Researcher: What is the target?

Modeller: It is an acyl carrier protein from Streptomyces, or possibly one domain of it, and the binder is an antibody Fv.

Researcher: Here is the target sequence: MDRVQITETVRECVTELIGTTAFSDDDLLADHGLDSLAGVELTLNLEDRFDITFGDDELSFEHFSKVDTIVGLIEAKLGRTVPG

And the starting Fv: VH: QVQLVQSGAEVKKPGASVKLSCKASGFTITNYYISWVRQAPGQGLEWMGEIDPEDGETNYAQKFQGRVTITADTSTSTAYMELSSLRSEDTAVYYCARRRPPVTSGWFRWARNFFRSWGQGTLVTVSS VL: DIQMTQSPSSLSASVGDKVTITCHASQGIDVALAWYQQKPGKAPKPLIYAAVILESGVPSRFSGGGSGADYTLTISSLQPEDFATYYCQQGYGSPWTFGQGTKVEIK

Predicted structure:
């Protein structure tokens, strides 16, 4: 998957949780209604959509605060794993 | 999509063993733990044990320790559960289910030890 | 082992009723609680995890709550498809244990 496809998928997952597409990729998602519980839900949905598993050092609210940060994290993981 | 497809119903005599299969599709089996949960007729759910398919490490409920063996074949994306020395009270539907590997991070930890996907179940009847 | 006790064991209700099921853990479990729905002849279907988060595709009439050792599942307006048996499950510590179930029947 290229970065454009990853970004589209991440934005879909966020939109499902906060109910709007009105945010930029460098916005803080908490400012658009992503609370801590929704943040946990986002991590699980992303794992399912990308068939990846986030580790302890990756699971933090800071890493999932913005679309761009999430996309960067997923790019790194897909570069280290073989899709099933 | 994500599926766990189990082997067919079994009828066994007391003292025999049974080996059930659970074939995973739509996800990478080594990213998840595979658990086995049984349900006797008219009864609740009872966790039996689980395997990490990545390294083959297992964890069994004490009740089943010594009688249950859980294995995985990552090349076929299939988990197996073998229960030996069967008795009539082992008559149950046996489910496989997947859960995420554990993490230690606070709120993230609380969302990982549940069974998001279940197989269709396999009835094992133990009778003379 | 952490014992999970559901209340009531069964209940009868009409379509449109509000239904509340409780789950008590033998110790605090820090919201590591899931709820499942099971219909006869079917595998359990996940509804709620982390005590409050709805699984994808679960109707908003379902909600979870609680903390510490005491948790609830609420169905705000019961529908015909909600007549089933409901199980809680703690995810705090292995072995993973389930409540004994609550059967919700049509009145």

Where is the site?

Modeller: It spans a helical stretch from Leu37 to Asp48 and the following segment up to Phe61, mixing hydrophobic and acidic side chains. Numbering is sequential along each chain, and residues without a VH or VL label are the target's. All structures and binding outcomes here come from computation, with nothing measured. Each step is compared with the parent sequence, which changes only when a variant ranks better.

Researcher: The first step is VL Glu55→Gln + VL Gly93→Ser. Neither original residue has a steady target contact. What happens?

Modeller: Predicted binding is essentially unchanged. Neither replacement engages the target, which may explain it, although VH Ala111 now rests against Leu44.

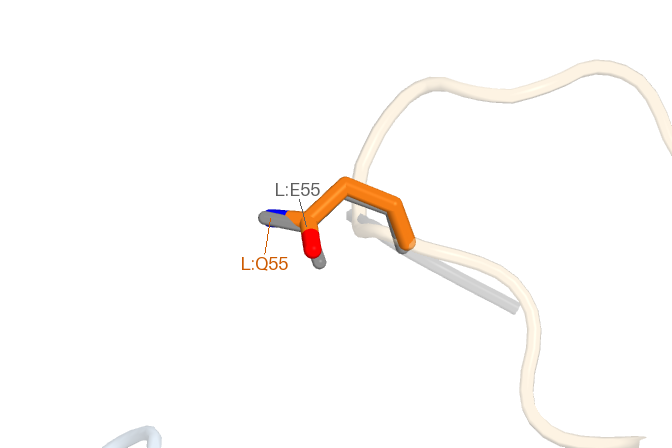
VL Glu55→Gln has no target residue near enough to draw; close-ups show old side chains gray, new ones orange and target residues blue. Here and below, any dashes link polar atoms that lie close in one sampled model; the discussion ignores those that don't recur across predictions.

Researcher: Next is VH Thr28→Pro + VH Arg100→Val. The threonine hydrogen-bonds to Asp51. The arginine lies against Leu44, bonds to its backbone and forms salt bridges with Glu47 and Asp48.

Modeller: This ranks far worse, and no reliable bound arrangement emerges. Proline lacks a hydroxyl and a backbone NH, while valine cannot pair with acids. Either could be responsible.

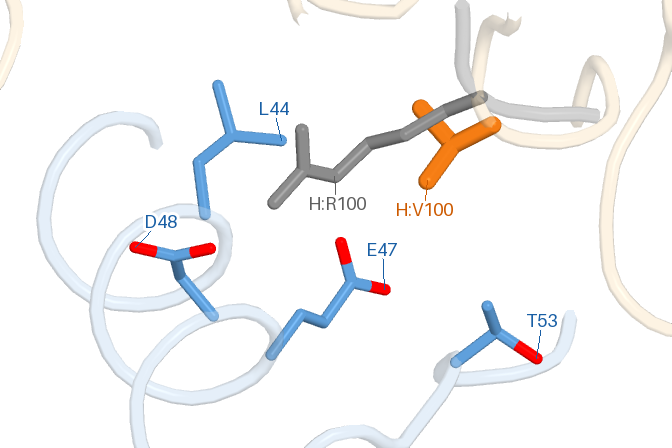
VH Arg100→Val with Leu44, Glu47, Asp48 and Thr53.

Researcher: What about VH Ser105→Arg + VL Ile53→Asp? The serine makes hydrogen bonds with Asp56, and the isoleucine touches Glu41.

Modeller: That brings a predicted loss. The arginine gains a salt bridge to Asp57 but gives up the Asp56 hydrogen bonds. The new aspartate sits against Leu37, plausibly a poor place for a charge.

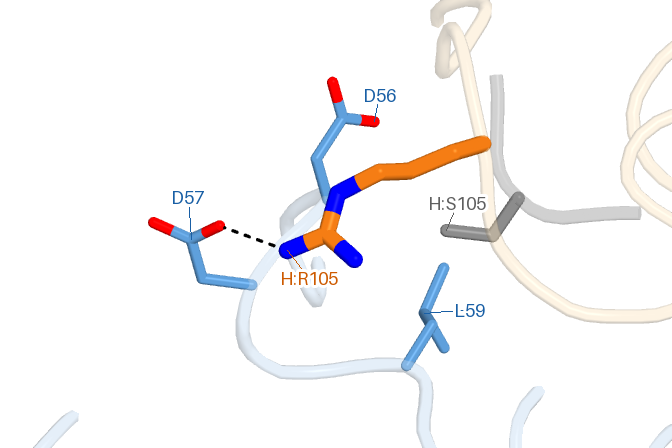
VH Ser105→Arg with Asp56, Asp57 and Leu59.

Researcher: And VH Val103→Ile + VH Thr104→Ser? The valine contacts Leu59, and the threonine bonds to Asp56 through backbone and side chain.

Modeller: Predicted binding is reduced. Isoleucine touches both Leu59 and Asp56, and serine keeps both hydrogen bonds, so the contacts offer no clear explanation.

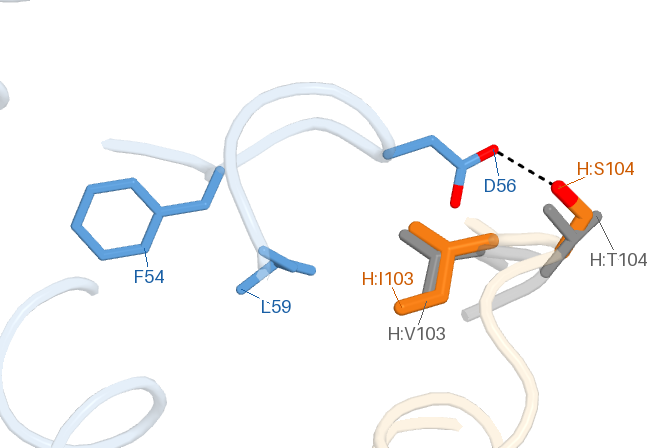
VH Val103→Ile + VH Thr104→Ser with Phe54, Asp56 and Leu59.

Researcher: Now take VL Val52→Ile + VL Glu55→Gln. The valine leans on Leu37, while the glutamate has no stable partner.

Modeller: It ranks better and becomes the parent sequence. Isoleucine stays on Leu37, and glutamine grazes Glu41. VH Arg116 gains a salt bridge to Glu41 and joins VH Ala111 on Leu44, while VH Asn31 and VH Pro101 lose contacts around Asp51 and Thr53. Removing a negative charge near Glu41 may help, but the same mutation brought no gain in the first step, so neither change earns sole credit.

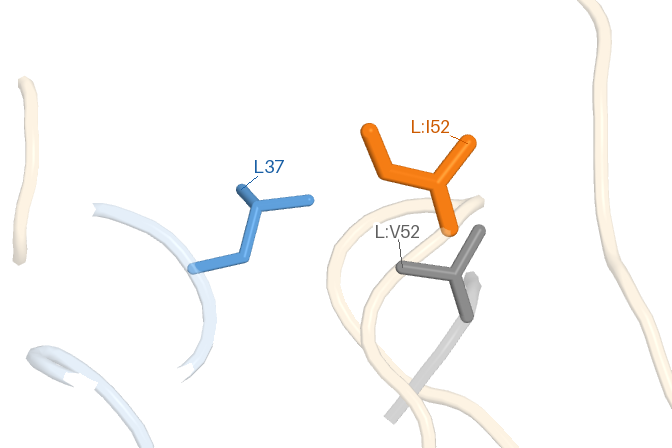
VL Val52→Ile with Leu37.

Researcher: How does VH Arg112→Asn + VH Arg116→Trp fare? The first arginine pairs with Glu47; the second pairs with Glu41 and touches Leu44.

Modeller: The predicted loss is large. Asparagine finds no steady partner, tryptophan keeps only Leu44, and VH Arg100 loses Leu44 and Asp48. Removing two positive charges together probably suits this acidic helix badly.

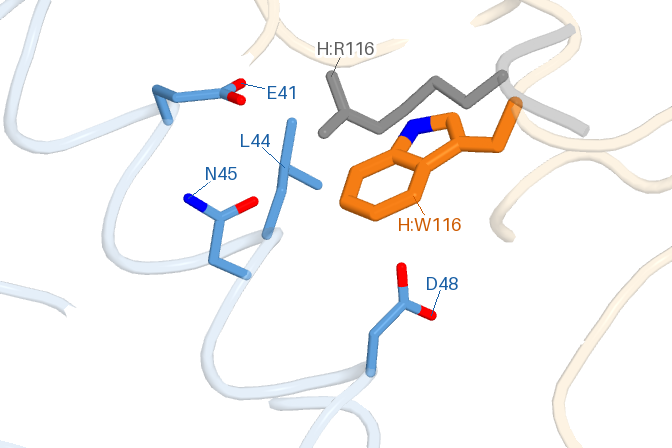
VH Arg116→Trp with Glu41, Leu44, Asn45 and Asp48.

Researcher: Consider VH Thr104→Val + VL Ile53→Leu. The threonine bonds to Asp56, and the isoleucine now sits against Leu37 and Val40.

Modeller: Predicted binding is sharply reduced. Valine keeps only the backbone bond to Asp56, and leucine merely brushes Leu37 and Glu41. The VH Arg116 bridge to Glu41 also disappears. Both the missing hydroxyl and the looser hydrophobic fit may contribute.

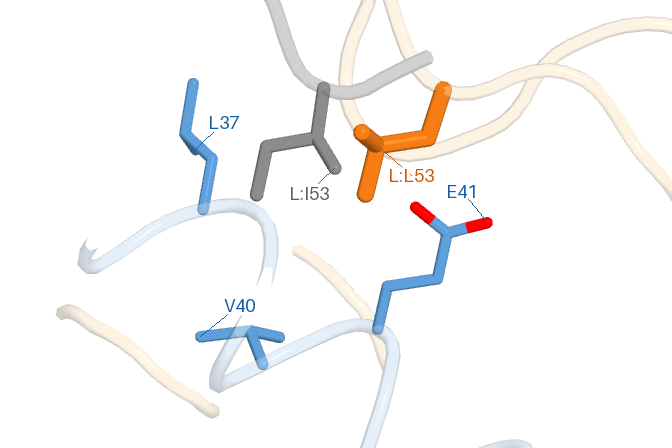
VL Ile53→Leu with Leu37, Val40 and Glu41.

Researcher: Then comes VH Arg100→Pro + VL Val31→Asn. The arginine holds Leu44, Glu47 and Asp48; the valine has no lasting contact.

Modeller: The two designs rank about level. Proline only skims Leu44 and Glu47, and asparagine stays clear of the target. VH Tyr32 gains a hydrogen bond to Asp48 and VH Pro101 touches Thr53, perhaps compensating. The arginine's salt bridges appear dispensable in this combination.

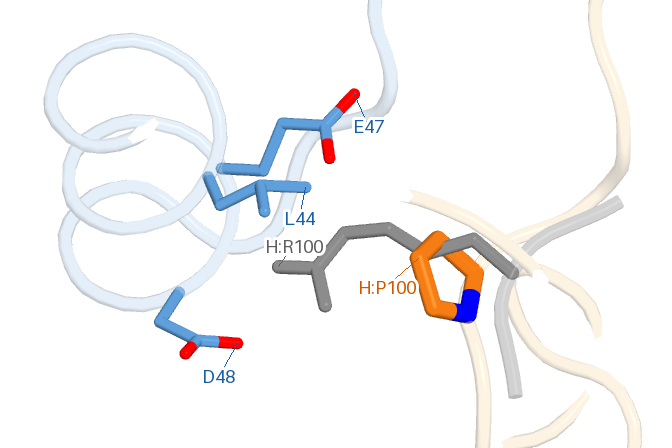
VH Arg100→Pro with Leu44, Glu47 and Asp48.

Researcher: What of VH Arg100→Phe + VL Tyr49→Arg? The arginine has those same partners, and the tyrosine, a framework residue, bonds to Glu41 and touches Leu44.

Modeller: A large predicted loss follows, with no dependable pose to inspect. Since proline was tolerated, lost salt bridges alone seem an insufficient reason. Phenylalanine's bulk or the removal of the tyrosine could matter.

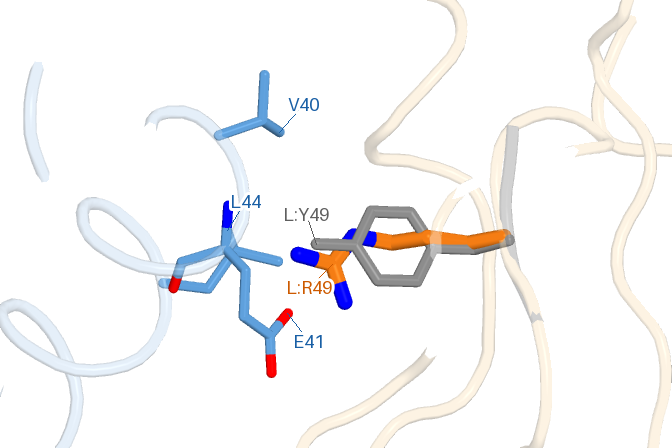
VL Tyr49→Arg, with the variant laid onto the earlier design's pose, beside Val40, Glu41 and Leu44.

Researcher: And VH Tyr32→Phe + VH Ser105→Asn? The tyrosine lightly touches Glu47, Asp48, Ile52 and Thr53, while the serine bonds to Asp56.

Modeller: Predicted binding holds steady. Phenylalanine grazes Asp48. Asparagine keeps the backbone bond to Asp56 and adds one to the backbone of Leu59, so a compact polar substitute seems acceptable.

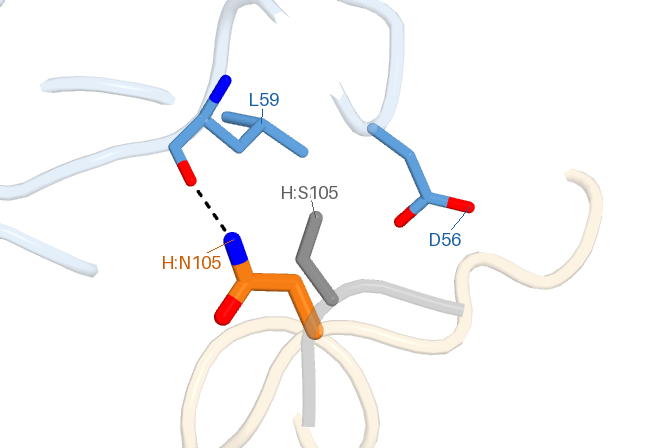
VH Ser105→Asn with Asp56 and Leu59.

Researcher: Next, VH Phe114→Asn + VL Val31→Asn, where neither original residue steadily touches the target.

Modeller: There is a predicted gain, and both mutations enter the parent sequence. Neither asparagine engages the target, so contacts do not explain it. An indirect effect on loop shape is possible.

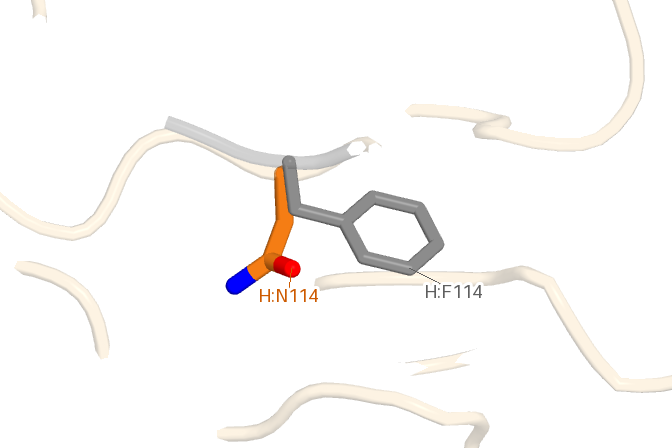
VH Phe114→Asn, with no target residue near enough to draw.

Researcher: How about VH Arg112→Tyr + VL Ile52→Val? The arginine pairs with Glu47, and the isoleucine rests on Leu37.

Modeller: The ranking barely moves. Tyrosine settles against Leu44, valine keeps Leu37, and VH Arg100 shifts from Leu44 to the backbone of Phe54. Aromatic packing may offset the lost salt bridge, and isoleucine shows no obvious advantage over valine here.

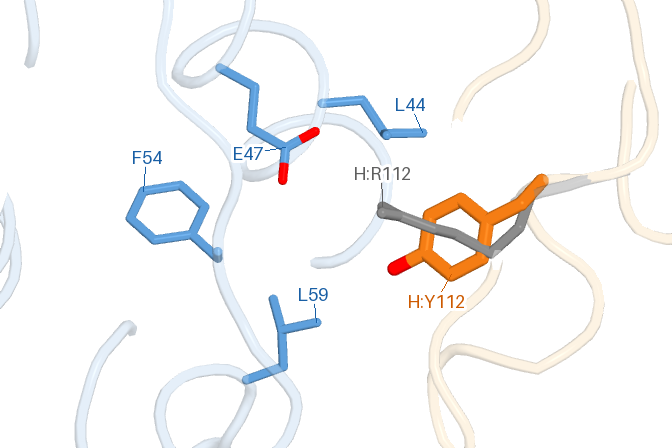
VH Arg112→Tyr with Leu44, Glu47, Phe54 and Leu59.

Researcher: Take VH Asn31→Lys + VH Arg100→Gly. The asparagine touches Thr53, and the arginine spans Leu44, Glu47 and Asp48.

Modeller: That ranks much worse. Lysine keeps Thr53 and bonds to the backbone of Asp51, but glycine holds nothing. VH Val103 loses Leu59, and VH Thr104 and VH Ser105 each lose a bond to Asp56. Glycine may loosen a loop that proline could keep in shape, though the lysine may share the blame.

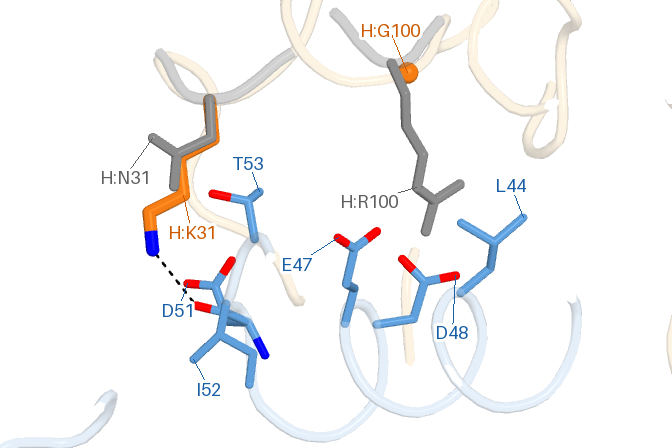
VH Arg100→Gly + VH Asn31→Lys with Leu44, Glu47, Asp48, Asp51, Ile52 and Thr53.

Researcher: What follows from VH Tyr32→Leu + VL Tyr49→Phe? The VH tyrosine contacts Thr53. The VL tyrosine lies against Val40, Glu41 and Leu44, bonding to Glu41's backbone and side chain.

Modeller: Predicted binding is greatly reduced. Leucine loses Thr53. Phenylalanine still touches Glu41 and Leu44 but loses Val40 and both hydrogen bonds. The VL hydroxyl may matter, as may the VH ring, which the earlier phenylalanine preserved.

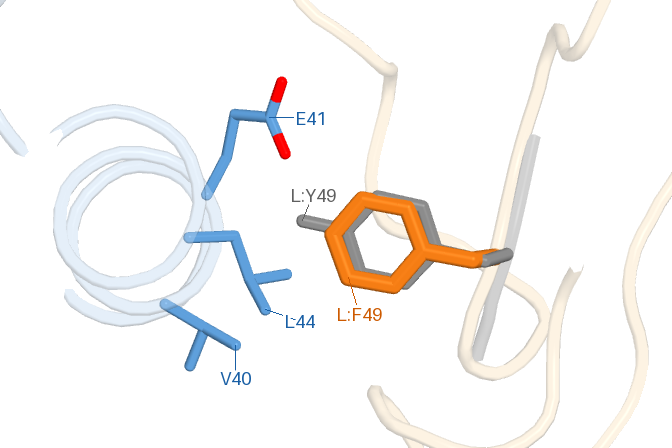
VL Tyr49→Phe with Val40, Glu41 and Leu44.

Researcher: And VH Arg98→Lys + VL Tyr49→Gln? The arginine forms a salt bridge with Asp48, and the tyrosine contacts Val40, Glu41 and Leu44.

Modeller: The result is a large predicted loss. Lysine makes no steady contact despite its charge, perhaps lacking arginine's reach, and glutamine retains only Leu44. Every replacement of this tyrosine fares badly, although always alongside another mutation.

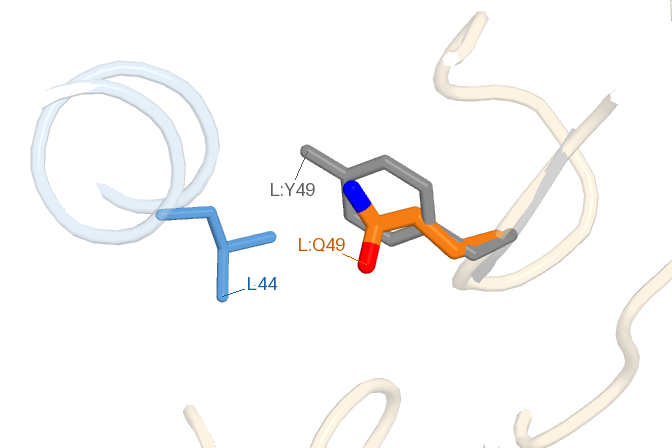
VL Tyr49→Gln, with the old binder laid onto the new pose, beside Leu44.

Researcher: Which design is best overall?

Modeller: The one carrying VH Phe114→Asn + VL Val31→Asn + VL Val52→Ile + VL Glu55→Gln. It ranks far better than the start, and its interface is confidently predicted.

Its sequence is: VH: QVQLVQSGAEVKKPGASVKLSCKASGFTITNYYISWVRQAPGQGLEWMGEIDPEDGETNYAQKFQGRVTITADTSTSTAYMELSSLRSEDTAVYYCARRRPPVTSGWFRWARNNFRSWGQGTLVTVSS VL: DIQMTQSPSSLSASVGDKVTITCHASQGIDNALAWYQQKPGKAPKPLIYAAIILQSGVPSRFSGGGSGADYTLTISSLQPEDFATYYCQQGYGSPWTFGQGTKVEIK

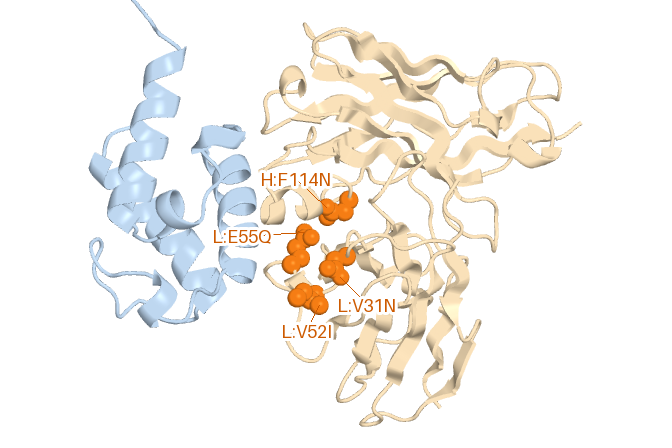
The whole final complex, with the target pale blue, the binder pale orange and side chains that differ from the start as orange spheres.

Researcher: So what does this target want from a binder?

Modeller: The predictions favor hydrophobic packing bordered by partners for the acids. VH Trp107 and VH Phe108, neither varied here, together cover Leu37, Val40, Thr43 and Leu59 through Phe61. Branched side chains at VH 103, VL 52 and VL 53 add to that packing, and VL Tyr49 offers both a ring and hydrogen bonds to Glu41.

VH Arg98, Arg100, Arg112 and Arg116 meet Glu41, Glu47 and Asp48, although proline at VH 100 and tyrosine at VH 112 are tolerated in the pairs tried. Asp56 suits threonine at VH 104 and a compact polar residue at VH 105, while VH Thr28 serves Asp51 and an aromatic ring at VH 32 lies by Thr53.

Because the mutations come in pairs, the warnings are provisional. The predictions argue against replacing VL Tyr49, VL Ile53, VH Arg98 or VH Thr104, against removing VH Arg112 and VH Arg116 together, and against glycine, valine or phenylalanine at VH 100.